Client: My target is a bacterial DUF4352 domain-containing protein: MAGLLTLAAAFTISGCATGYTPKNAPPSFACVAEANLEKIVCPEAELTEFSCSFKRYEGVDTLHFKVGLKNKSNKDQRYRVHIFLDNGKAVGGLIPDLIKKGLVKPGQTATFVYPVMDMPMQPKSVILRVSALTD

The starting binder is a nanobody: QVQLQESGGGLVQPGGSLRLSCAASGGTVNTGVMSWVRQAPGEGREWVSSIFSDDGAIFYADSVKGRFTIARDNVKNTLYLLMDSLKSDDTAVYYCAKSNDDDRTFTYAHWGQGTQVTVSS

Computed backbone of the complex, before any changes:
Amino acid sequence: MAGLLTLAAAFTISGCATGYTPKNAPPSFACVAEANLEKIVCPEAELTEFSCSFKRYEGVDTLHFKVGLKNKSNKDQRYRVHIFLDNGKAVGGLIPDLIKKGLVKPGQTATFVYPVMDMPMQPKSVILRVSALTD
Amino acid sequence: QVQLQESGGGLVQPGGSLRLSCAASGGTVNTGVMSWVRQAPGEGREWVSSIFSDDGAIFYADSVKGRFTIARDNVKNTLYLLMDSLKSDDTAVYYCAKSNDDDRTFTYAHWGQGTQVTVSS
């Protein structure tokens, strides 16, 4: 299904609209339609959240990705997140961040939010990669 | 300081091939994430391909899968984009980008100046 730019077609579809901006977006929205999201998630993790919002960042409304991961392994884990946008921007980091003590224990969930510099609009497509650090 | 210098662009007919190079200095192509990003005339930037140094994983935009190949040469400290079956829609300036080496945040910290690829009959 193409993005829902016609109101008559949109009423029955639960996917995200394309082209959200800070003026028209709900407080939290699917970052892209499922067909436009490629997920590569390591077997050590379950993706429990991947959502977007516009929030003020350095004085401007800016896209933020929220990523939640559950540890499916029997070891304490730290994850690396890479997010690639169709427009050539990229963001991500570690879950947990290196400055935080501790790791994600088996069965626990951890969340992190990534702002995208100079991004006042929804992306058209996204690749999300989650990998586990082994040490 | 990391510097990236692209080369290998040019004028080519549809169906033709080119190899782009991105020579790195002040840093290595073997750390972080190396990527190609392109910008067509009057358009925004478009991600093309990335290679991860930690496990060698490679990803391509759907628009180039099966036609483009990303590769690196650690001896020459150079990233390549091998482009086959070129189409007019591939006309763009192609940029090489390198992530910061700091694992705390992922972003593209270093960009080359770009090399022009023109696909025209």
């Amino acid at each position: 299904m193409a993005g829902l730019l016609t109101l008559a077609a949109a009423f029955t579809i639960s996917g995200c609209a394309t082209g959200y901006t800070p003026k028209n977006a709900p407080p939290s929205f699917a970052c892209v339609a499922e067909a436009n999201l490629e997920k590569i998630v390591c077997p050590e993790a379950e993706l429990t959240e991947f959502s977007c919002s516009f929030k003020r960042y350095e004085g401007v409304d800016t896209l933020h990705f929220k990523v939640g991961l559950k540890n499916k392994s029997n070891k304490d884990q730290r994850y690396r997140v890479h997010i690639f946008l169709d427009n050539g921007k990229a963001v991500g980091g570690l879950i947990p961040d290196l400055i935080k003590k501790g790791l994600v224990k088996p069965g626990q969930t951890a969340t992190f939010v990534y702002p995208v510099m100079d991004m006042p609009m929804q992306p058209k497509s996204v690749i999300l990669r989650v990998s586990a650090l082994t040490d | 300081q990391v510097q990236l210098q692209e080369s290998g662009g040019g004028l080519v007919q549809p169906g033709g091939s080119l190899r782009l190079s991105c020579a790195a200095s002040g840093g290595t192509v073997n750390t972080g994430v190396m990527s190609w990003v392109r910008q067509a005339p009057g358009e925004g930037r478009e991600w093309v391909s990335s290679i991860f140094s930690d496990d060698g994983a490679i990803f391509y935009a759907d628009s180039v899968k099966g036609r483009f190949t990303i590769a690196r040469d650690n001896v020459k400290n150079t990233l390549y984009l091998l482009m086959d079956s070129l189409k007019s829609d591939d006309t763009a300036v192609y940029y090489c980008a390198k992530s910061n080496d700091d694992d705390r945040t992922f972003t593209y910290a270093h960009w080359g100046q770009g090399t022009q690829v023109t696909v025209s009959s």

How does it sit on the target?

Consultant: All the structures and outcomes here come from a predictive model, and none is a measurement. Numbering is sequential along each chain, with no antibody scheme.

The nanobody lies across the target's strands. Binder V33, W47, S50, F52 and F106 gather around target F84, while binder Y108 rests on target A90. Backbone hydrogen bonds join binder W47 to target D86 and binder F106 to target G92. Salt bridges run from binder D54 and D103 to target R80, binder D55 to target R129, and binder R104 to target D97.

Each design is compared with the incumbent, the best so far, and all substitutions are in the binder.

Client: What does Y108A do in CDR3?

Consultant: It is predicted to be strongly deleterious. Alanine removes the ring that covers target A90, and the model can no longer place the nanobody reliably. That ring probably helps seat the loop.

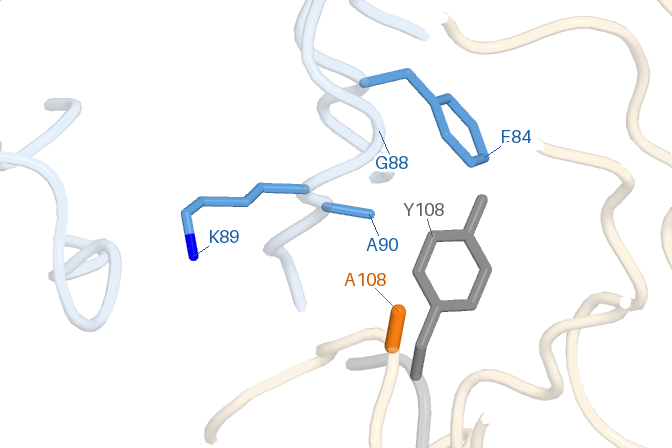
Y108A near target F84, G88, K89 and A90, with the old side chain gray, the new one orange and target residues blue. Here and below, any dashes link polar atoms that lie close in one sampled model; only those that persist from model to model count as bonds in the text.

Client: And D103G with R104K, in the same loop?

Consultant: The pair is computed to be unfavorable. The salt bridges these positions make to target R80 and D97 disappear, as does their packing on target L94 and I99, leaving only glancing contacts. Glycine may also loosen the loop, but the two effects cannot be separated.

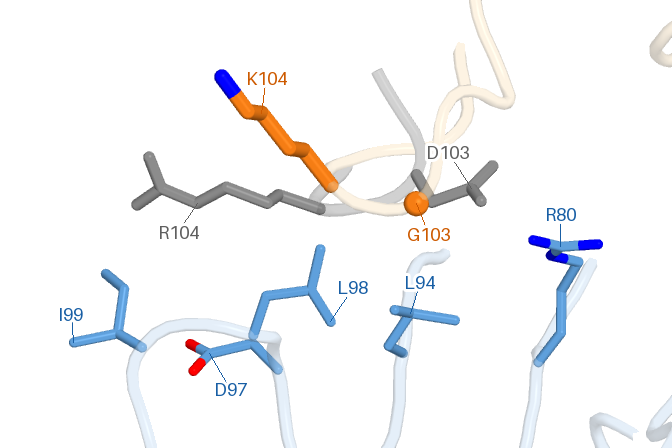
D103G and R104K beside target R80, L94, D97 and I99.

Client: What about D103E with R104P?

Consultant: That design is far less likely to bind, by the model, and has no dependable pose. Glutamate keeps the negative charge, whereas proline cannot pair with target D97 and restricts the backbone. Proline is the chemical suspect, though this design does not isolate it.

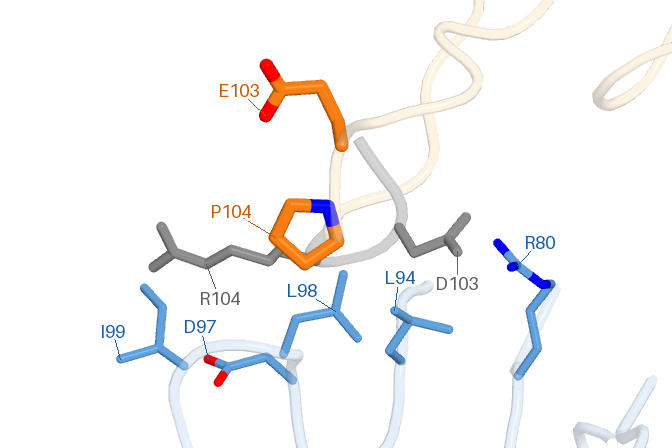
D103E and R104P with target R80, L94, D97 and I99.

Client: How does D103P fare alone?

Consultant: It is predicted to bind better and becomes the incumbent. Proline only grazes target R80, G93 and L94. The salt bridge to target R80 goes, as does the one from binder R104 to target D97, so contacts do not explain the gain. Proline here may hold CDR3 in a useful shape.

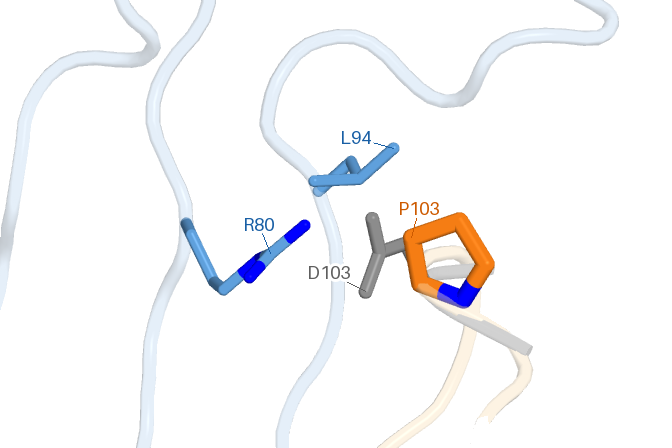
D103P next to target R80 and L94.

Client: What happens with D54P and F59L in CDR2?

Consultant: The calculation favors them, and both carry forward. In the proline-103 incumbent, binder D54 merely brushes target R129, so little is lost when its replacement makes no lasting contact. At binder 59, the ring against target I40 and R129 gives way to a leucine against target F84. Better hydrophobic packing or a stiffer loop could be responsible.

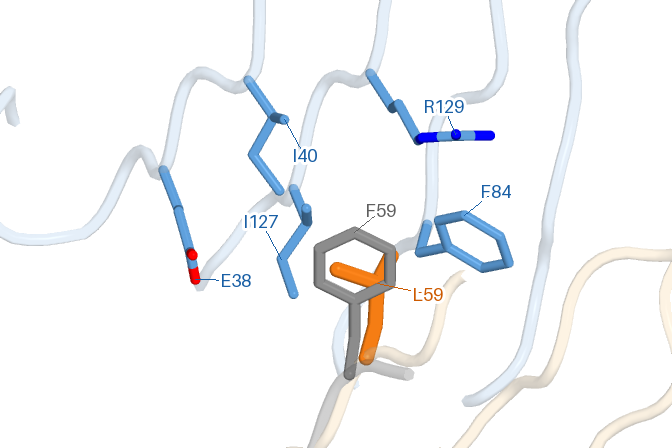
F59L among target I40, F84, I127 and R129.

Client: Does R104W change anything in CDR3?

Consultant: It is predicted to be neutral, so arginine stays. Tryptophan lies against target L98, as arginine now does. Binder P103 also gains contact with that leucine, without evident benefit.

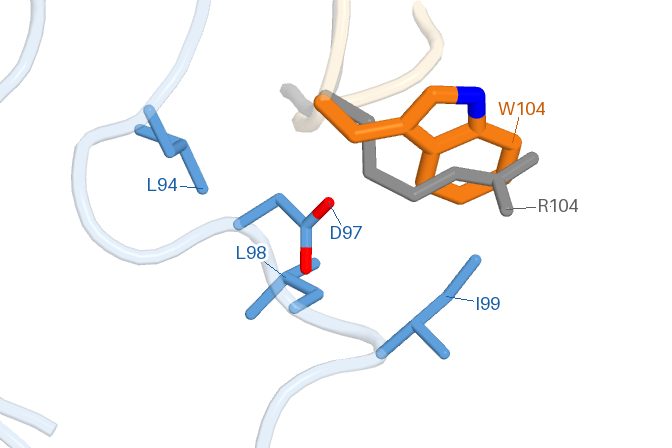
R104W beside target L94, D97, L98 and I99.

Client: And F106Q, further along that loop?

Consultant: The calculation strongly disfavors it. Phenylalanine nestles among target H82, F84, A90, V91 and G92 while its backbone bonds to that glycine. With glutamine, no convincing pose emerges. A flexible polar amide is probably a poor match for this largely nonpolar patch.

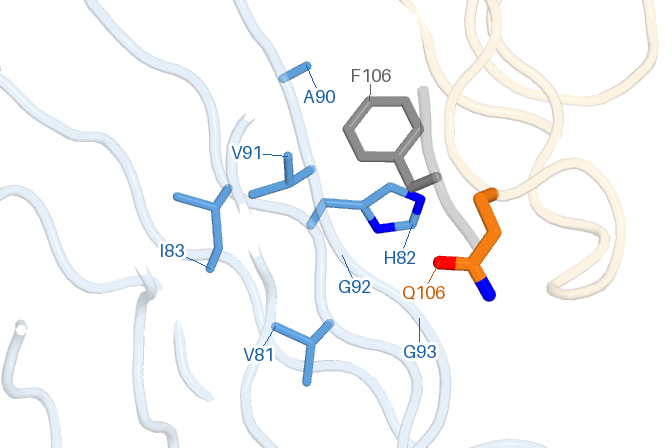
F106Q laid onto the earlier design's pose, near target H82, A90, V91 and G92.

Client: How about R104L?

Consultant: It is predicted to bind far worse. Yet leucine touches target D97, L98 and I99, where arginine packs only against L98, and binder P103 reaches that leucine too. The contacts do not account for the drop, and more contact need not mean a better design.

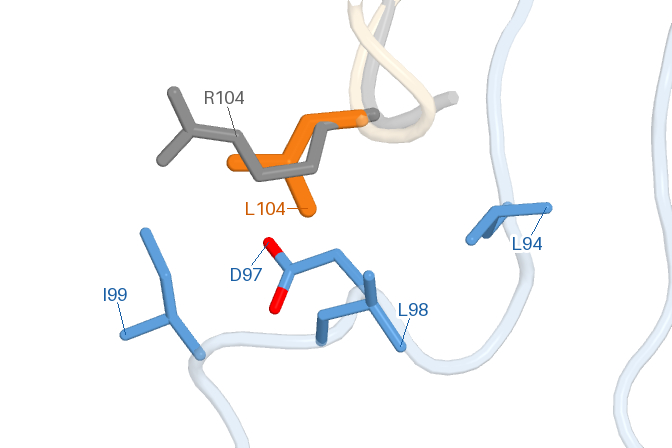
R104L with target L94, D97, L98 and I99.

Client: What does T28S do in CDR1?

Consultant: It is computed to be unfavorable. Neither threonine nor serine keeps contact with the target, so the interface offers no explanation. The missing methyl group might affect the loop's own shape.

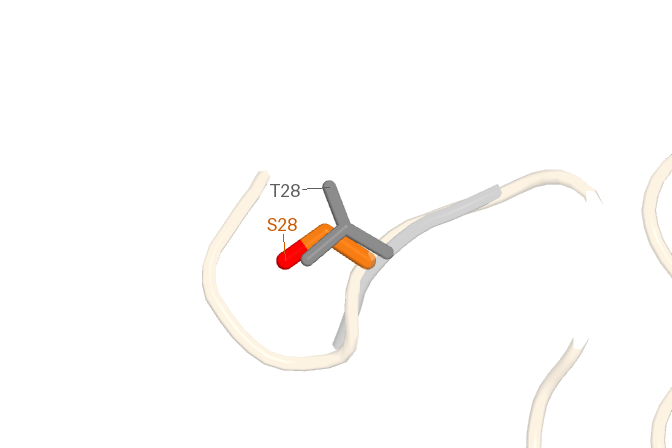
T28S, with no target residue close enough to draw.

Client: And G32D, also in CDR1?

Consultant: This substitution is predicted to be beneficial and joins the incumbent. Glycine has no stable hold on the target, whereas aspartate settles against target R80 and H82, making a salt bridge to the arginine and a hydrogen bond to the histidine. It plausibly helps by giving target R80 an acidic partner again, now that binder D54 and D103 are gone.

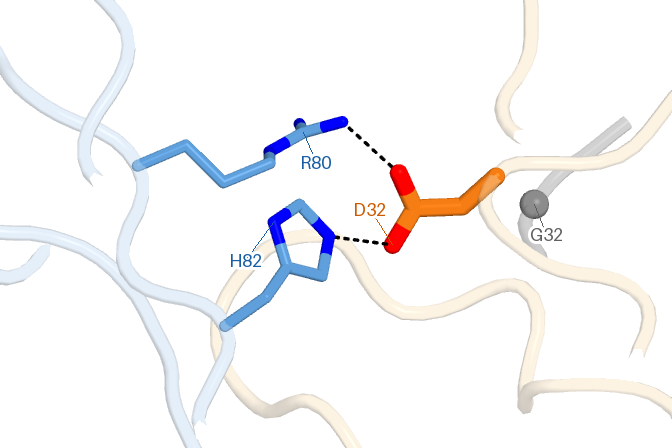
G32D beside target R80 and H82.

Client: How does F106Q behave in this background?

Consultant: By the model, it is again much less likely to bind. The pose shifts, and glutamine leaves the ring's site to lie against target M117 and hydrogen-bond to the backbone of target P115 and M117. Binder T107 picks up target A90, but binder D32 and R104 lose their packing on target H82 and L98, respectively. This suggests that the phenylalanine holds the wider interface in register.

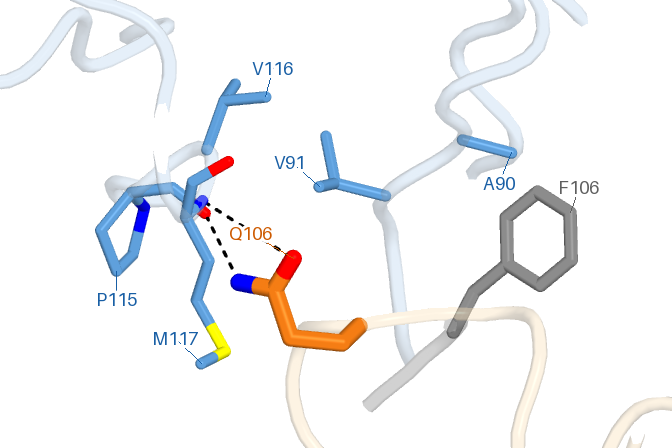
F106Q with the old binder laid onto the new pose, near target A90, V91, P115 and M117.

Client: What about reversing a charge with R104E?

Consultant: The predicted effect is neutral, and the incumbent stands. Glutamate keeps the contact with target L98 and adds a hydrogen bond to its backbone, but also presses against the like-charged target D97. The bond and the repulsion may cancel.

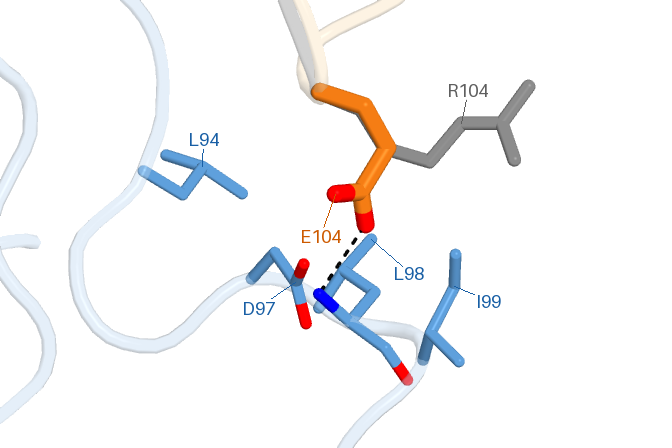
R104E near target L94, D97, L98 and I99.

Client: And L59F in CDR2 with T105S in CDR3?

Consultant: Together they are disfavored by the calculation. Binder L59 now touches target I40 and F84, and phenylalanine trades the F84 contact for target R129. Threonine and serine at binder 105 both just skim target G92 and G93. That points toward position 59, though neither substitution appears alone.

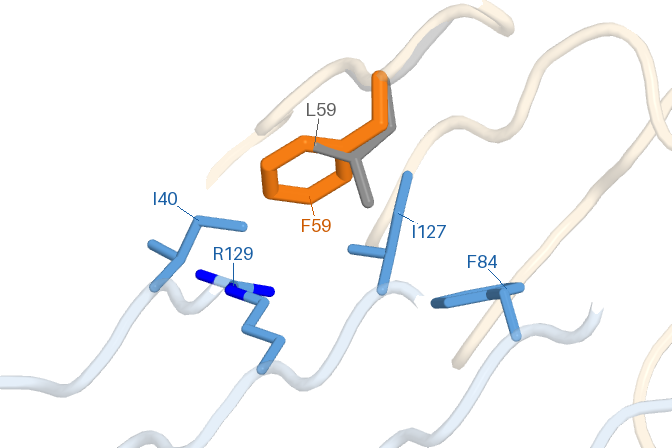
L59F among target I40, F84, I127 and R129.

Client: What does P103E give?

Consultant: It is predicted to bind about equally well, so proline stays. Proline's light contacts with target R80, L94 and L98 give way to a backbone hydrogen bond to R80, and binder R104 gains a backbone bond with target L94. These may offset lost rigidity. The tolerance also hints that R104P causes the earlier trouble alongside D103E, although the background differs.

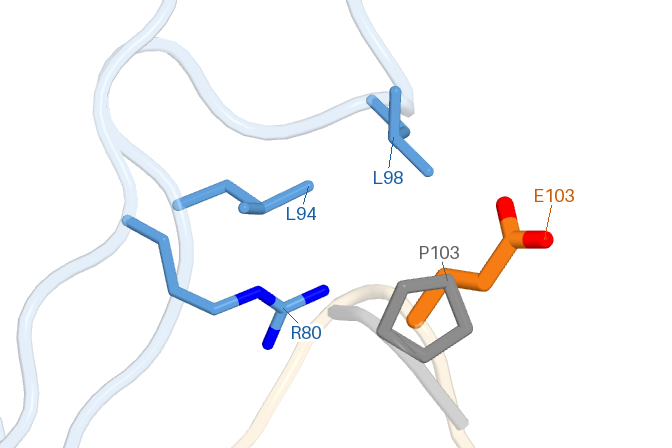
P103E beside target R80, L94 and L98.

Client: How does S50Y fare in CDR2?

Consultant: It is computed to be highly unfavorable. Tyrosine touches target F84 as serine does, but binder W47 and L59 both lose contact with it. The bulky ring appears to crowd out its neighbors, where serine leaves them room.

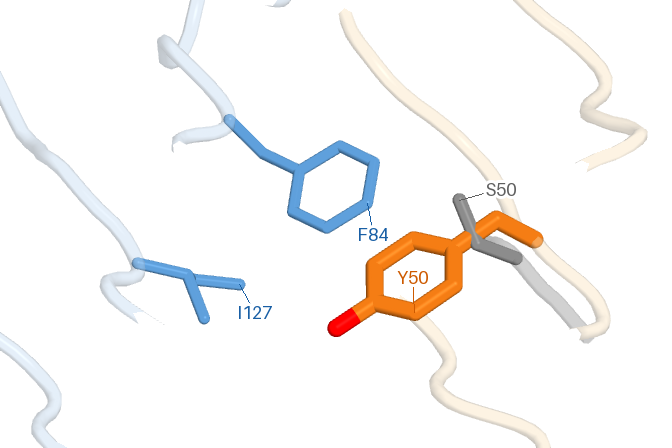
S50Y next to target F84 and I127.

Client: And T105H in CDR3?

Consultant: The calculation neither favors nor disfavors it, and it is not kept. Histidine, like threonine, hardly reaches target G92 and G93, so this side chain probably contributes little. Binder P103 gains packing on target L94, to no clear effect.

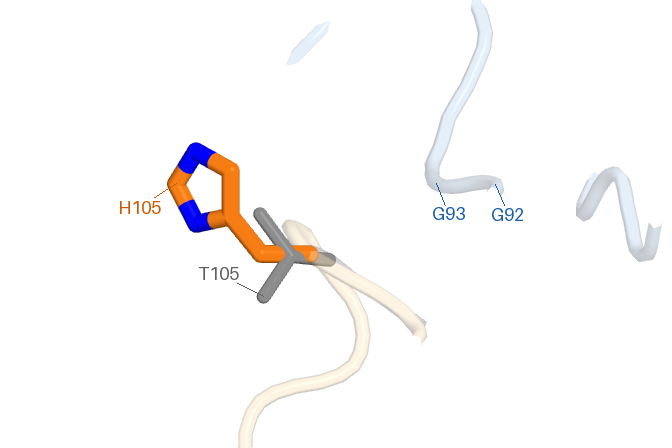
T105H near target G92 and G93.

Client: What about F52M in CDR2?

Consultant: It is predicted to be neutral, leaving the incumbent in place. Methionine covers target H82, F84 and R129 just as phenylalanine does, which suggests that hydrophobic bulk matters more here than aromaticity.

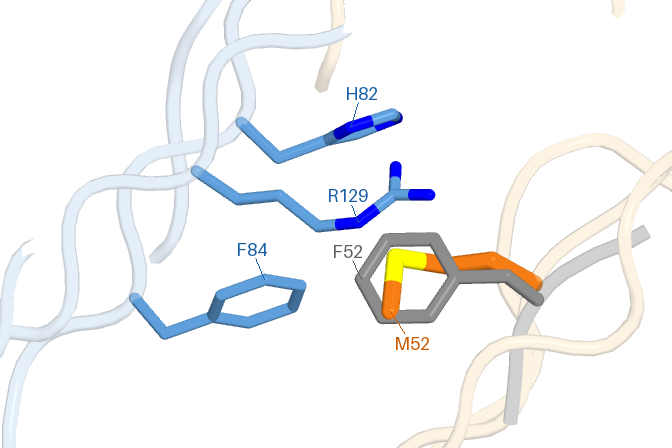
F52M with target H82, F84 and R129.

Client: And P103M with F106M in CDR3?

Consultant: That combination is predicted to be severely deleterious. Binder M103 packs against target L98, which proline only grazes, and binder M106 retains the phenylalanine's partners and backbone bond. The contacts therefore leave the loss unexplained. Two flexible side chains replace rigid rings, and either could be responsible.

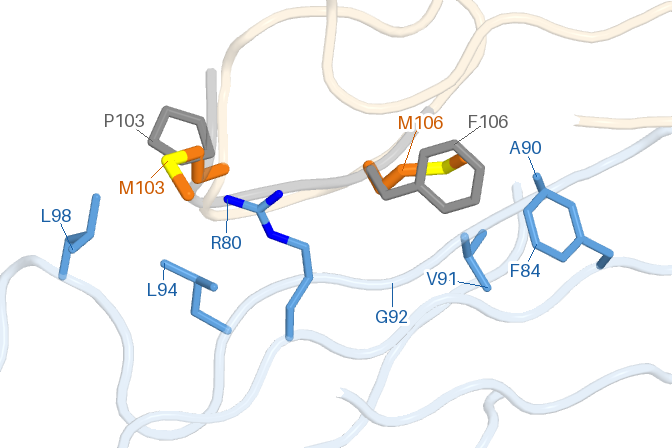
P103M and F106M near target R80, F84, A90, G92 and L98.

Client: Which design is best overall?

Consultant: The one carrying G32D, D54P, F59L and D103P. It has a confidently modelled interface and is predicted to bind far better than the start: QVQLQESGGGLVQPGGSLRLSCAASGGTVNTDVMSWVRQAPGEGREWVSSIFSPDGAILYADSVKGRFTIARDNVKNTLYLLMDSLKSDDTAVYYCAKSNDDPRTFTYAHWGQGTQVTVSS

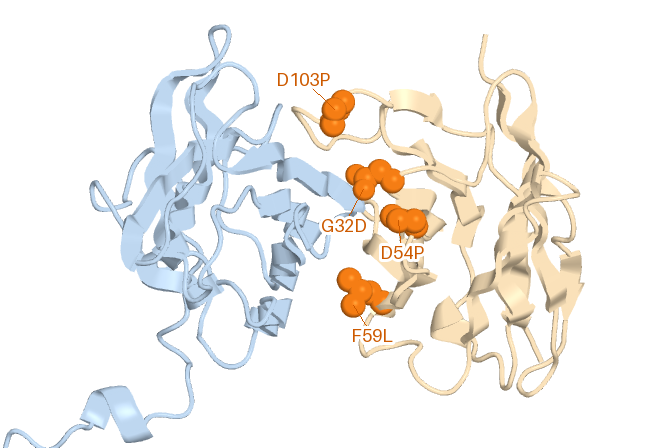
The whole final complex, with the target pale blue, the binder pale orange and side chains that differ from the start as orange spheres.

Client: So what does this target want from a binder?

Consultant: The predictions favor a snug, mostly hydrophobic cover over target F84 and A90. On the binder, that means aromatic F106 and Y108, a small residue at 50, phenylalanine or methionine at 52, and probably leucine at 59. Binder V33, V37 and W47 also carry contacts, though no design varies them.

Around that core, the favored design offers acids to the target's arginines, with binder D32 meeting target R80 and binder D55 meeting target R129. In CDR3, the model accepts proline or glutamate at 103, arginine, tryptophan or glutamate at 104, and threonine or histidine at 105.

The predictions argue against glutamine at binder 106, alanine at 108, tyrosine at 50, leucine at 104 and serine at 28. Proline at 104 and methionine at 106 also look risky, though each appears only in a pair.